# Nanobody substitutions against a DUF4325 domain-containing protein

The starting design was a 126-residue nanobody (VHH) modelled against a DUF4325 domain-containing protein from Gammaproteobacteria. None of these binders was made or assayed, and all structures and binding effects are computed.

Target sequence: MTKKVVNIDLKKLTGRVFVGRSNGQAARKHFKLDQYSPKENILVFLVPNDTISINSSFFLGLFGRDVQNIGDFKKFFNYVDISKVDERFKEQLQVAVKRSLGSSNYGL

Starting design: EVQLVESGGGLVQAGDSLRLSCTASGRTSSSDNIAWFRQAPGKEREFVSVIYRFIDEGDYADSVRGRFSISADSAKNTVYLQMNSLKPEDTAVYYCAVDGFNSLGEVSELEAYDHWGQGTQVTVSS

Predicted structure:
């Protein structure tokens, strides 16, 4: 295993409400995610236990570029590891990725 | 309910600096973005700068990047716009605005913002 593990840890931020695509995009710049790649890295996504809410728009603002560039549900979650995210949030993040991958020509 | 009060406007000469303040009263969340817009006579209101309070970082319109800087003082519930190297083209009424976490628009769009201040006049003479 030659990939480097990087923690993307929301507890380093001041808020506990993580909503909105623009906020997700700003967080992407804050964590400097463009410097990482699926070939070299695994991004472990960490959401603090005291998080009030996180929505799909925030998650896709943060990682949506990687969803589109990778283009595959399983390969995306091999790159962005959500295994440590509380179960109460995990399903909606998975659904967000599935919908993002299928929005162009999925249900046709 | 959120209310915003701008201050710090005035008449200055080209090359001068000004600092605008936007003080919020009422409850806001750190996920709410606070922005500055401006409106010159006969023009539409245009984006100037935004601060993402949840990460304490700003972004800027290209016309002001490198000259203006935005910051926040959470203890005072106040956002500042430091305007350096002012030009006559910066003459406008400056408005602060706050979006809600329900915003659907881009931060540079007027529609992203739920509440607006009354504005403060900045006049830059040549």
């Amino acid at each position: 295993m030659t990939k480097k593990v990087v923690n993307i840890d929301l507890k380093k931020l001041t808020g506990r409400v993580f909503v909105g695509r623009s906020n997700g995009q700003a967080a992407r710049k804050h964590f400097k995610l463009d410097q990482y790649s699926p070939k070299e890295n695994i991004l472990v996504f960490l959401v603090p236990n005291d998080t009030i809410s996180i929505n799909s728009s925030f998650f896709l603002g943060l990682f949506g570029r990687d969803v589109q560039n990778i283009g595959d549900f399983k390969k995306f979650f091999n790159y962005v590891d959500i295994s440590k995210v509380d179960e109460r949030f995990k399903e909606q993040l998975q659904v967000a990725v599935k919908r993002s991958l299928g929005s162009s020509n999925y249900g046709l | 309910e959120v209310q915003l009060v701008e201050s710090g406007g005035g008449l200055v000469q080209a090359g001068d600096s000004l600092r605008l303040s936007c003080t919020a009263s009422g409850r806001t969340s750190s996920s709410d973005n606070i922005a500055w817009f401006r409106q010159a006579p006969g023009k539409e209101r245009e984006f100037v700068s935004v601060i993402y309070r949840f990460i304490d970082e700003g972004d800027y319109a290209d016309s002001v990047r490198g000259r203006f800087s935005i910051s926040a003082d959470s203890a005072k519930n106040t956002v500042y716009l430091q305007m350096n190297s002012l030009k006559p083209e910066d003459t406008a009424v400056y408005y602060c605005a706050v979006d809600g976490f329900n915003s659907l628009g881009e931060v540079s769009e007027l529609e992203a913002y739920d509440h607006w201040g009354q504005g403060t006049q900045v006049t830059v003479s040549s």

Numbering is sequential along each chain and follows no antibody scheme. The binder's CDR2 lay across a helical surface and neighbouring loop of the target. Binder F54 packed against target L13, N23, A27 and F58, with a backbone-to-backbone hydrogen bond to T14. Beside it, binder Y52 rested on target A26, binder I55 touched target L13, A26 and H30, and binder E57 packed against and hydrogen-bonded to H30. From CDR1, N33 and the backbone of S31 hydrogen-bonded to target N23.

Each mutant was built from and compared with the best design so far, called the parent sequence.

## 1. N33T and F54H

N33T and F54H, placed in the parent sequence, shifted predicted binding very unfavorably, and no reliable pose emerged. Threonine may have been too short to reach target N23, and histidine too polar for the hydrophobic site around target L13 and F58. Their effects could not be separated.

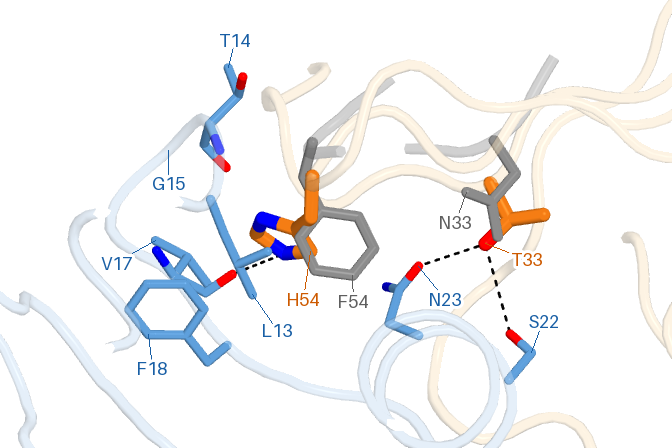
F54H and N33T near target L13, F18 and N23, with old side chains gray, new ones orange and target residues blue. Each close-up shows one of several predicted models, with close polar atoms joined by dashes; the description keeps to bonds found in a majority of the models.

## 2. F54Y

The F54Y mutant was predicted to lose much of its affinity and could not be placed with confidence. Tyrosine adds only a hydroxyl, which suggests that the site lined by target L13, A27 and F58 had no room or polar partner for it.

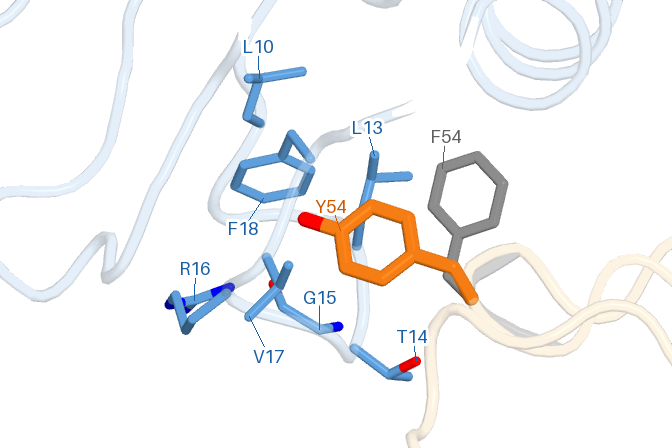
F54Y laid onto the parent pose, near target L10, L13 and F18.

## 3. N33A

For N33A, the prediction flagged a large affinity loss, with no dependable binding mode. Alanine cannot make asparagine's side-chain hydrogen bond to target N23, so that bond probably helped anchor CDR1.

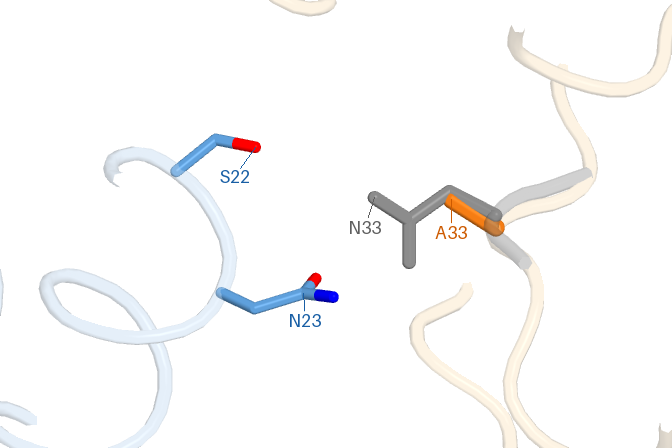
N33A laid onto the parent pose, beside target S22 and N23.

## 4. S31T and N33Y

S31T with N33Y was predicted to leave the binder holding the target far less tightly, in an uncertain position. Both original residues had bonded to target N23. Threonine could in principle keep the backbone bond, making the loss of N33's compact amide the likelier cause.

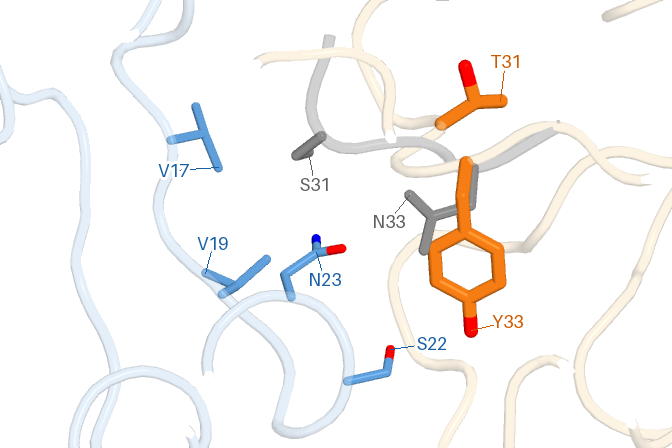
S31T and N33Y laid onto the parent pose, near target V19, S22 and N23.

## 5. N33L and E57R

Introducing N33L and E57R moved predicted binding sharply in the unfavorable direction and left the pose unresolved. Leucine is close to asparagine in size but cannot make its hydrogen bond to target N23. Arginine reversed the charge beside target H30, so either substitution could have been responsible.

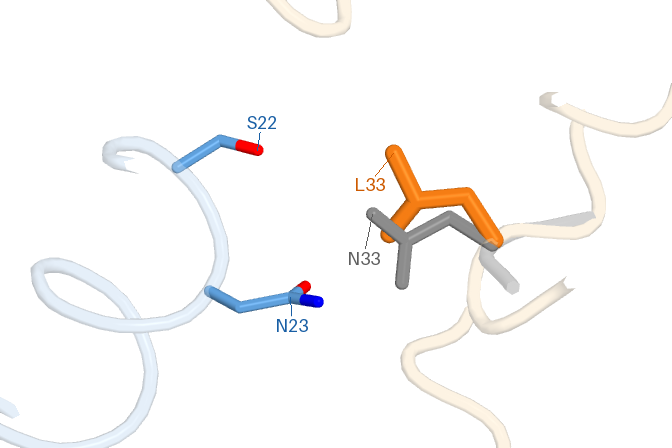
N33L laid onto the parent pose, beside target S22 and N23.

## 6. S30R and G58A

The mutant carrying S30R and G58A lost a great deal of predicted affinity, and its placement was unreliable. Binder S30 had only grazed target T14 and G15, and binder G58 had no persistent contact, so the contacts did not explain the result.

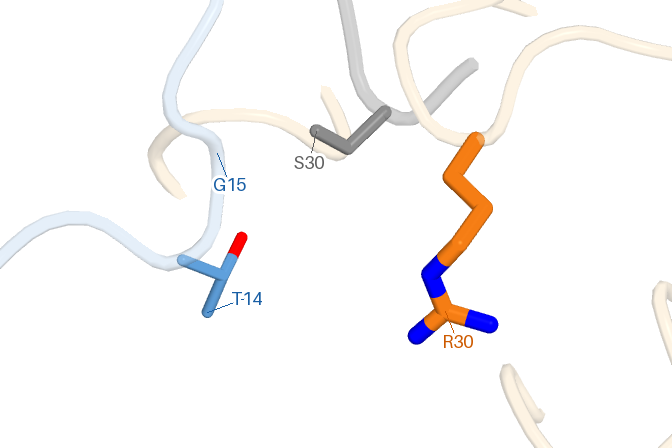
S30R laid onto the parent pose, near target T14 and G15.

## 7. I55T

I55T was flagged for a steep drop in predicted affinity, without a trustworthy pose. Isoleucine had covered target L13, A26 and H30. The smaller, more polar threonine probably filled this largely nonpolar patch poorly.

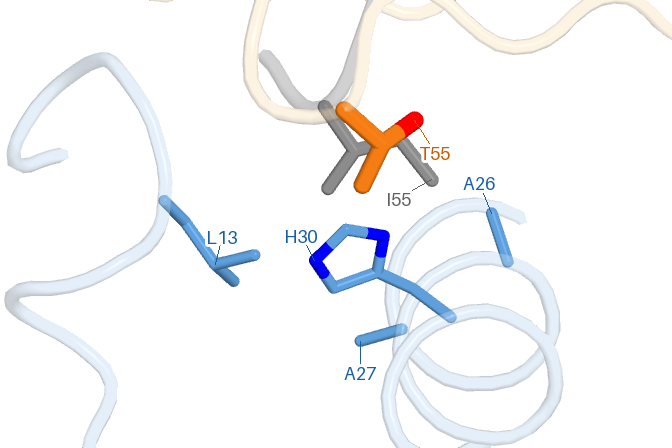
I55T with target L13, A26, A27 and H30.

## 8. Y52R

Y52R probably left the binder binding less tightly, though the predicted loss was milder than the preceding ones. The pose was again uncertain. A flexible, charged side chain seemed a poor replacement for a ring lying on the methyl group of target A26.

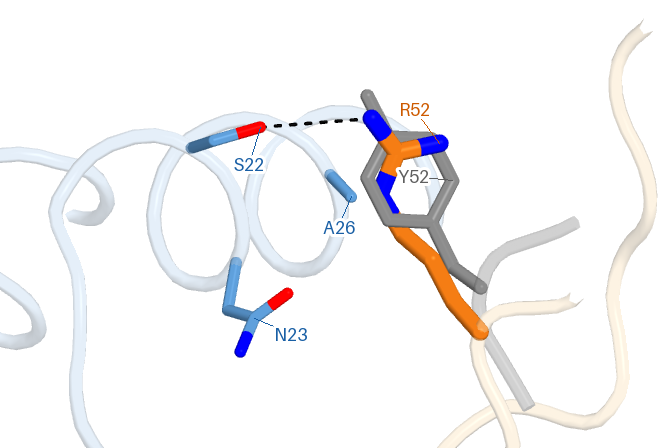
Y52R near target S22, N23 and A26.

## 9. R53D and E57V

R53D and E57V, added to the parent sequence, shifted computed binding strongly for the worse, and no convincing complex formed. Binder R53 had only brushed target T14, whereas valine could not reproduce E57's hydrogen bond to target H30. That loss was a plausible cause, although the charge reversal at binder position 53 may also have mattered.

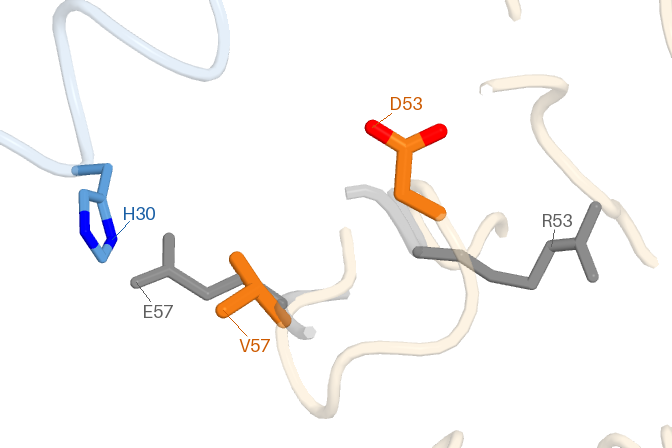
E57V and R53D laid onto the parent pose, with target H30.

## 10. N33L and Y52W

The N33L and Y52W mutant was expected to lose affinity heavily and had no well-defined pose. Tryptophan may have crowded target A26, but leucine also removed the amide that bonded to target N23, so this said little about tryptophan alone.

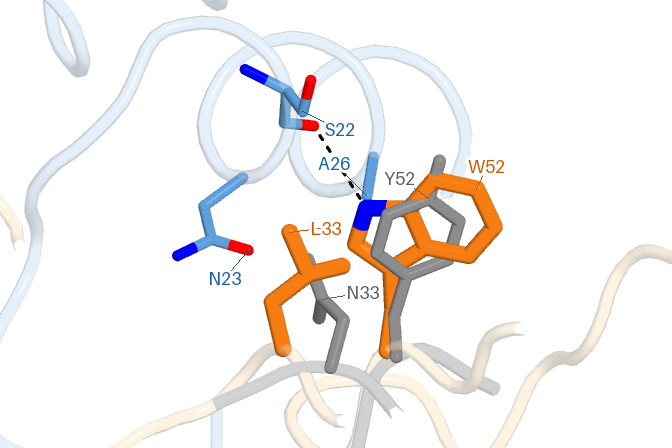
Y52W and N33L near target S22, N23 and A26.

## 11. Y52V

On Y52V, the model flagged a major affinity loss and gave no reliable placement. Valine is hydrophobic but short, and probably could not reach target A26 as the ring had. With Y52R, this suggested a preference for an aromatic residue here.

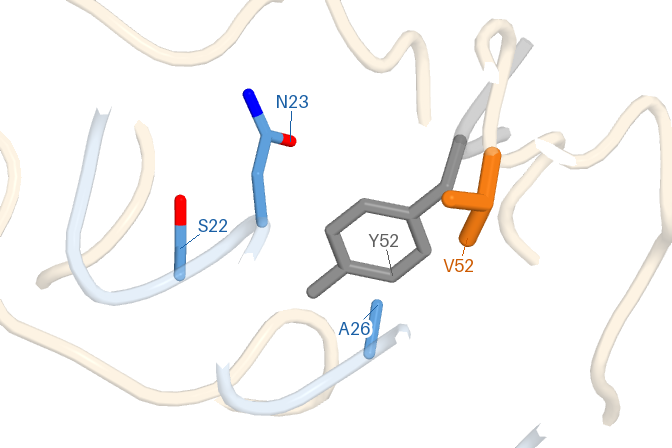
Y52V near target S22, N23 and A26.

## 12. I55L and D114E

I55L with D114E was predicted to leave the binder binding more tightly. Leucine kept isoleucine's contacts with target L13, A26 and H30 and also reached A27, perhaps because it branches farther from the backbone. Binder position 114, in CDR3, made no lasting contact before or after. Leucine was thus the likelier contributor, though it was not tried alone. Both substitutions entered the parent sequence.

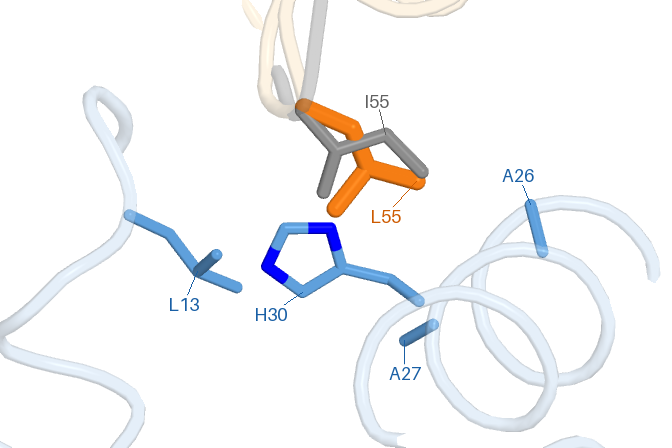
I55L with target L13, A26, A27 and H30.

## 13. Y52F and F101H

Y52F and F101H, placed in the new parent sequence, shifted predicted binding very favorably. Phenylalanine still packed on target A26, and shedding the hydroxyl may have suited that nonpolar contact. In CDR3, F101 had packed on target V19, while H101 made no consistent contact. The contacts did not account for so large a gain, and neither substitution could be credited alone. Both were carried forward.

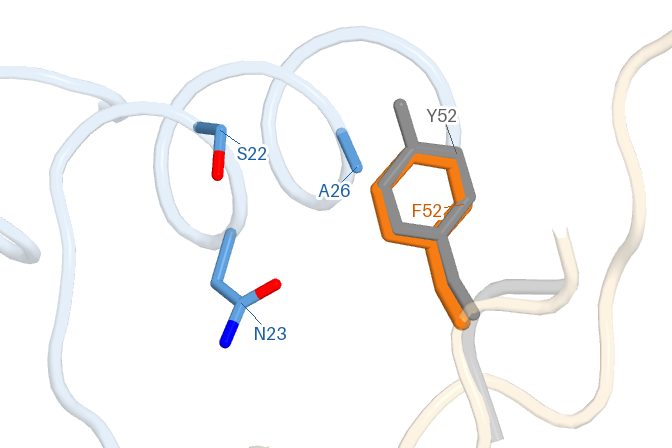
Y52F near target S22, N23 and A26.

## 14. F52Y and G58A

The F52Y and G58A mutant lost predicted affinity, and the parent sequence was retained. Tyrosine packed on target A26 as phenylalanine had, and binder position 58 still had no stable contact. Binder H101 even gained packing on target V19 and G20 and a hydrogen bond to N23, so added contacts did not guarantee a better design. The restored hydroxyl or reduced backbone freedom at position 58 may have carried the cost.

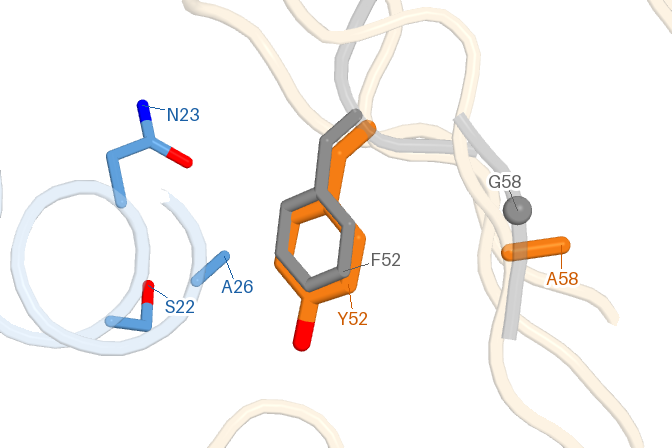
F52Y and G58A, shown with target S22, N23 and A26.

## 15. V107F

V107F drew a flag for a large predicted affinity loss. This CDR3 valine had lightly touched target S22, and phenylalanine made no sustained contact. So small a contact change hardly explained the loss, though the bulky ring may have disturbed the loop.

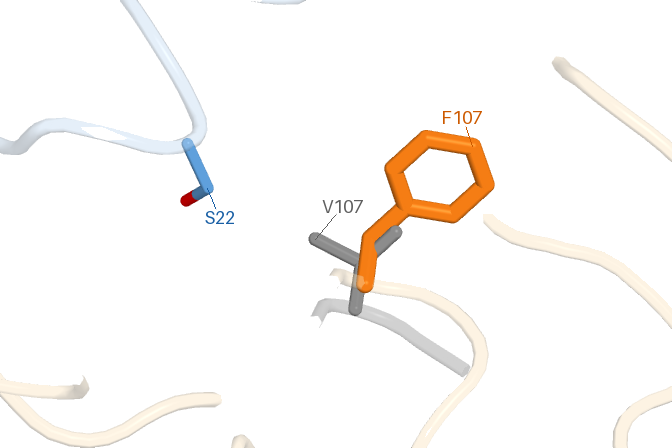
V107F with target S22.

## 16. D99K

D99K probably left the binder binding more tightly, according to the prediction. This CDR3 aspartate had only skimmed target S22, while the longer lysine hydrogen-bonded to it. Elsewhere, binder D59 gained a salt bridge with target K29, binder H101 packed on target V19, and the backbone of binder L104 bonded to target R21. Lysine appeared to help settle the wider interface, and it joined the parent sequence.

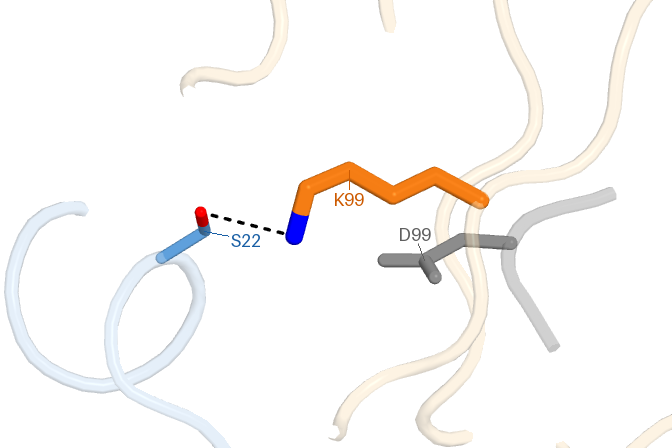
D99K with target S22.

## 17. K99L and H101P

K99L and H101P together shifted modelled binding very unfavorably. Leucine packed on target S22 in place of lysine's hydrogen bond. Proline traded packing on target V19 for a backbone-to-backbone bond with R21, and binder L55 lost contact with target A27. The missing polar contact, a stiffer CDR3 or both may have unsettled the interface.

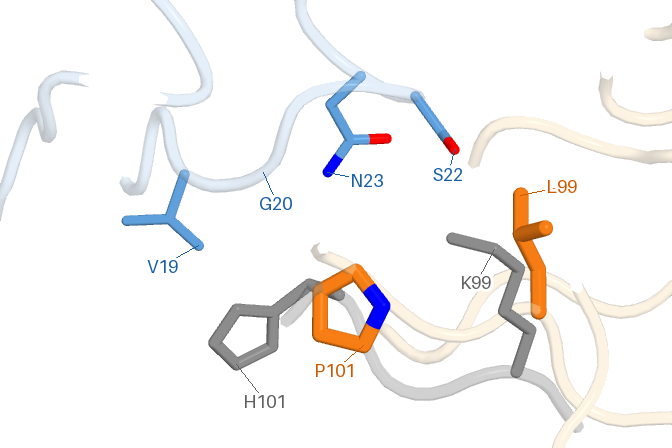
H101P and K99L near target V19, G20, S22 and N23.

## 18. L55Y

The L55Y mutant was predicted to give up much of the parent's affinity, and its pose was uncertain. Tyrosine was probably too bulky for the space leucine filled among target L13, A26, A27 and H30. As with threonine earlier, departing from a medium aliphatic side chain fared badly.

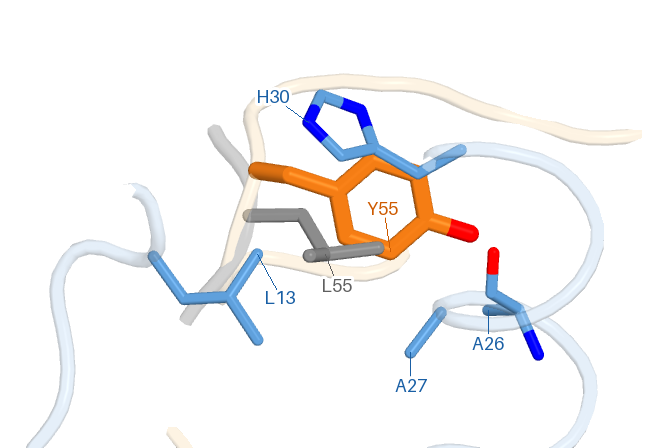
L55Y with target L13, A26, A27 and H30.

## The final design and what the target favors

The best design was mutant 16, carrying Y52F, I55L, D99K, F101H and D114E. It had a confidently modelled interface and far better predicted binding than the start.

Final design: EVQLVESGGGLVQAGDSLRLSCTASGRTSSSDNIAWFRQAPGKEREFVSVIFRFLDEGDYADSVRGRFSISADSAKNTVYLQMNSLKPEDTAVYYCAVKGHNSLGEVSELEAYEHWGQGTQVTVSS

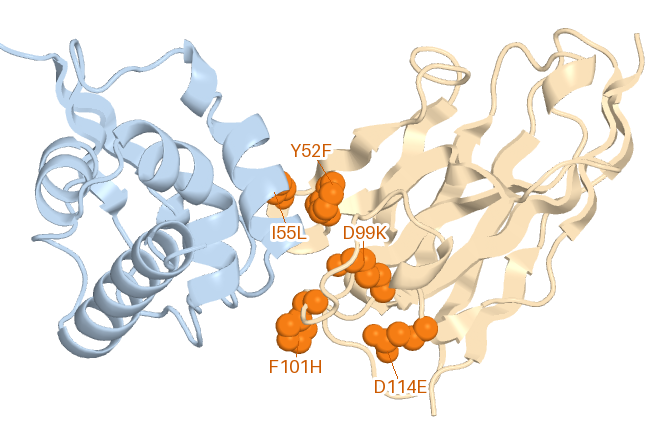
The final complex, with the target pale blue, the binder pale orange and side chains that differ from the start as orange spheres.

The predictions favored a closely fitted hydrophobic core in CDR2: F54 against target L13, F18, N23, A27 and F58, L55 across target L13, A26, A27 and H30, and F52 on target A26. Around that core they favored hydrogen-bonding side chains, with binder N33 at target N23, binder K99 at target S22 and, less certainly, binder E57 at target H30.

The final model also placed binder H101 on target V19 and paired binder D59 and E106 with target K29 and R21, respectively. These salt bridges were never probed directly, nor was the possible repulsion between framework R65 of the binder and target K29.

In the binder, the predictions argued against replacing N33, adding a hydroxyl to F54, putting a short or charged residue at 52, using a small polar or large aromatic residue at 55, and placing phenylalanine at 107. G58A and H101P appeared only in losing pairs, so they warranted caution without being individually implicated.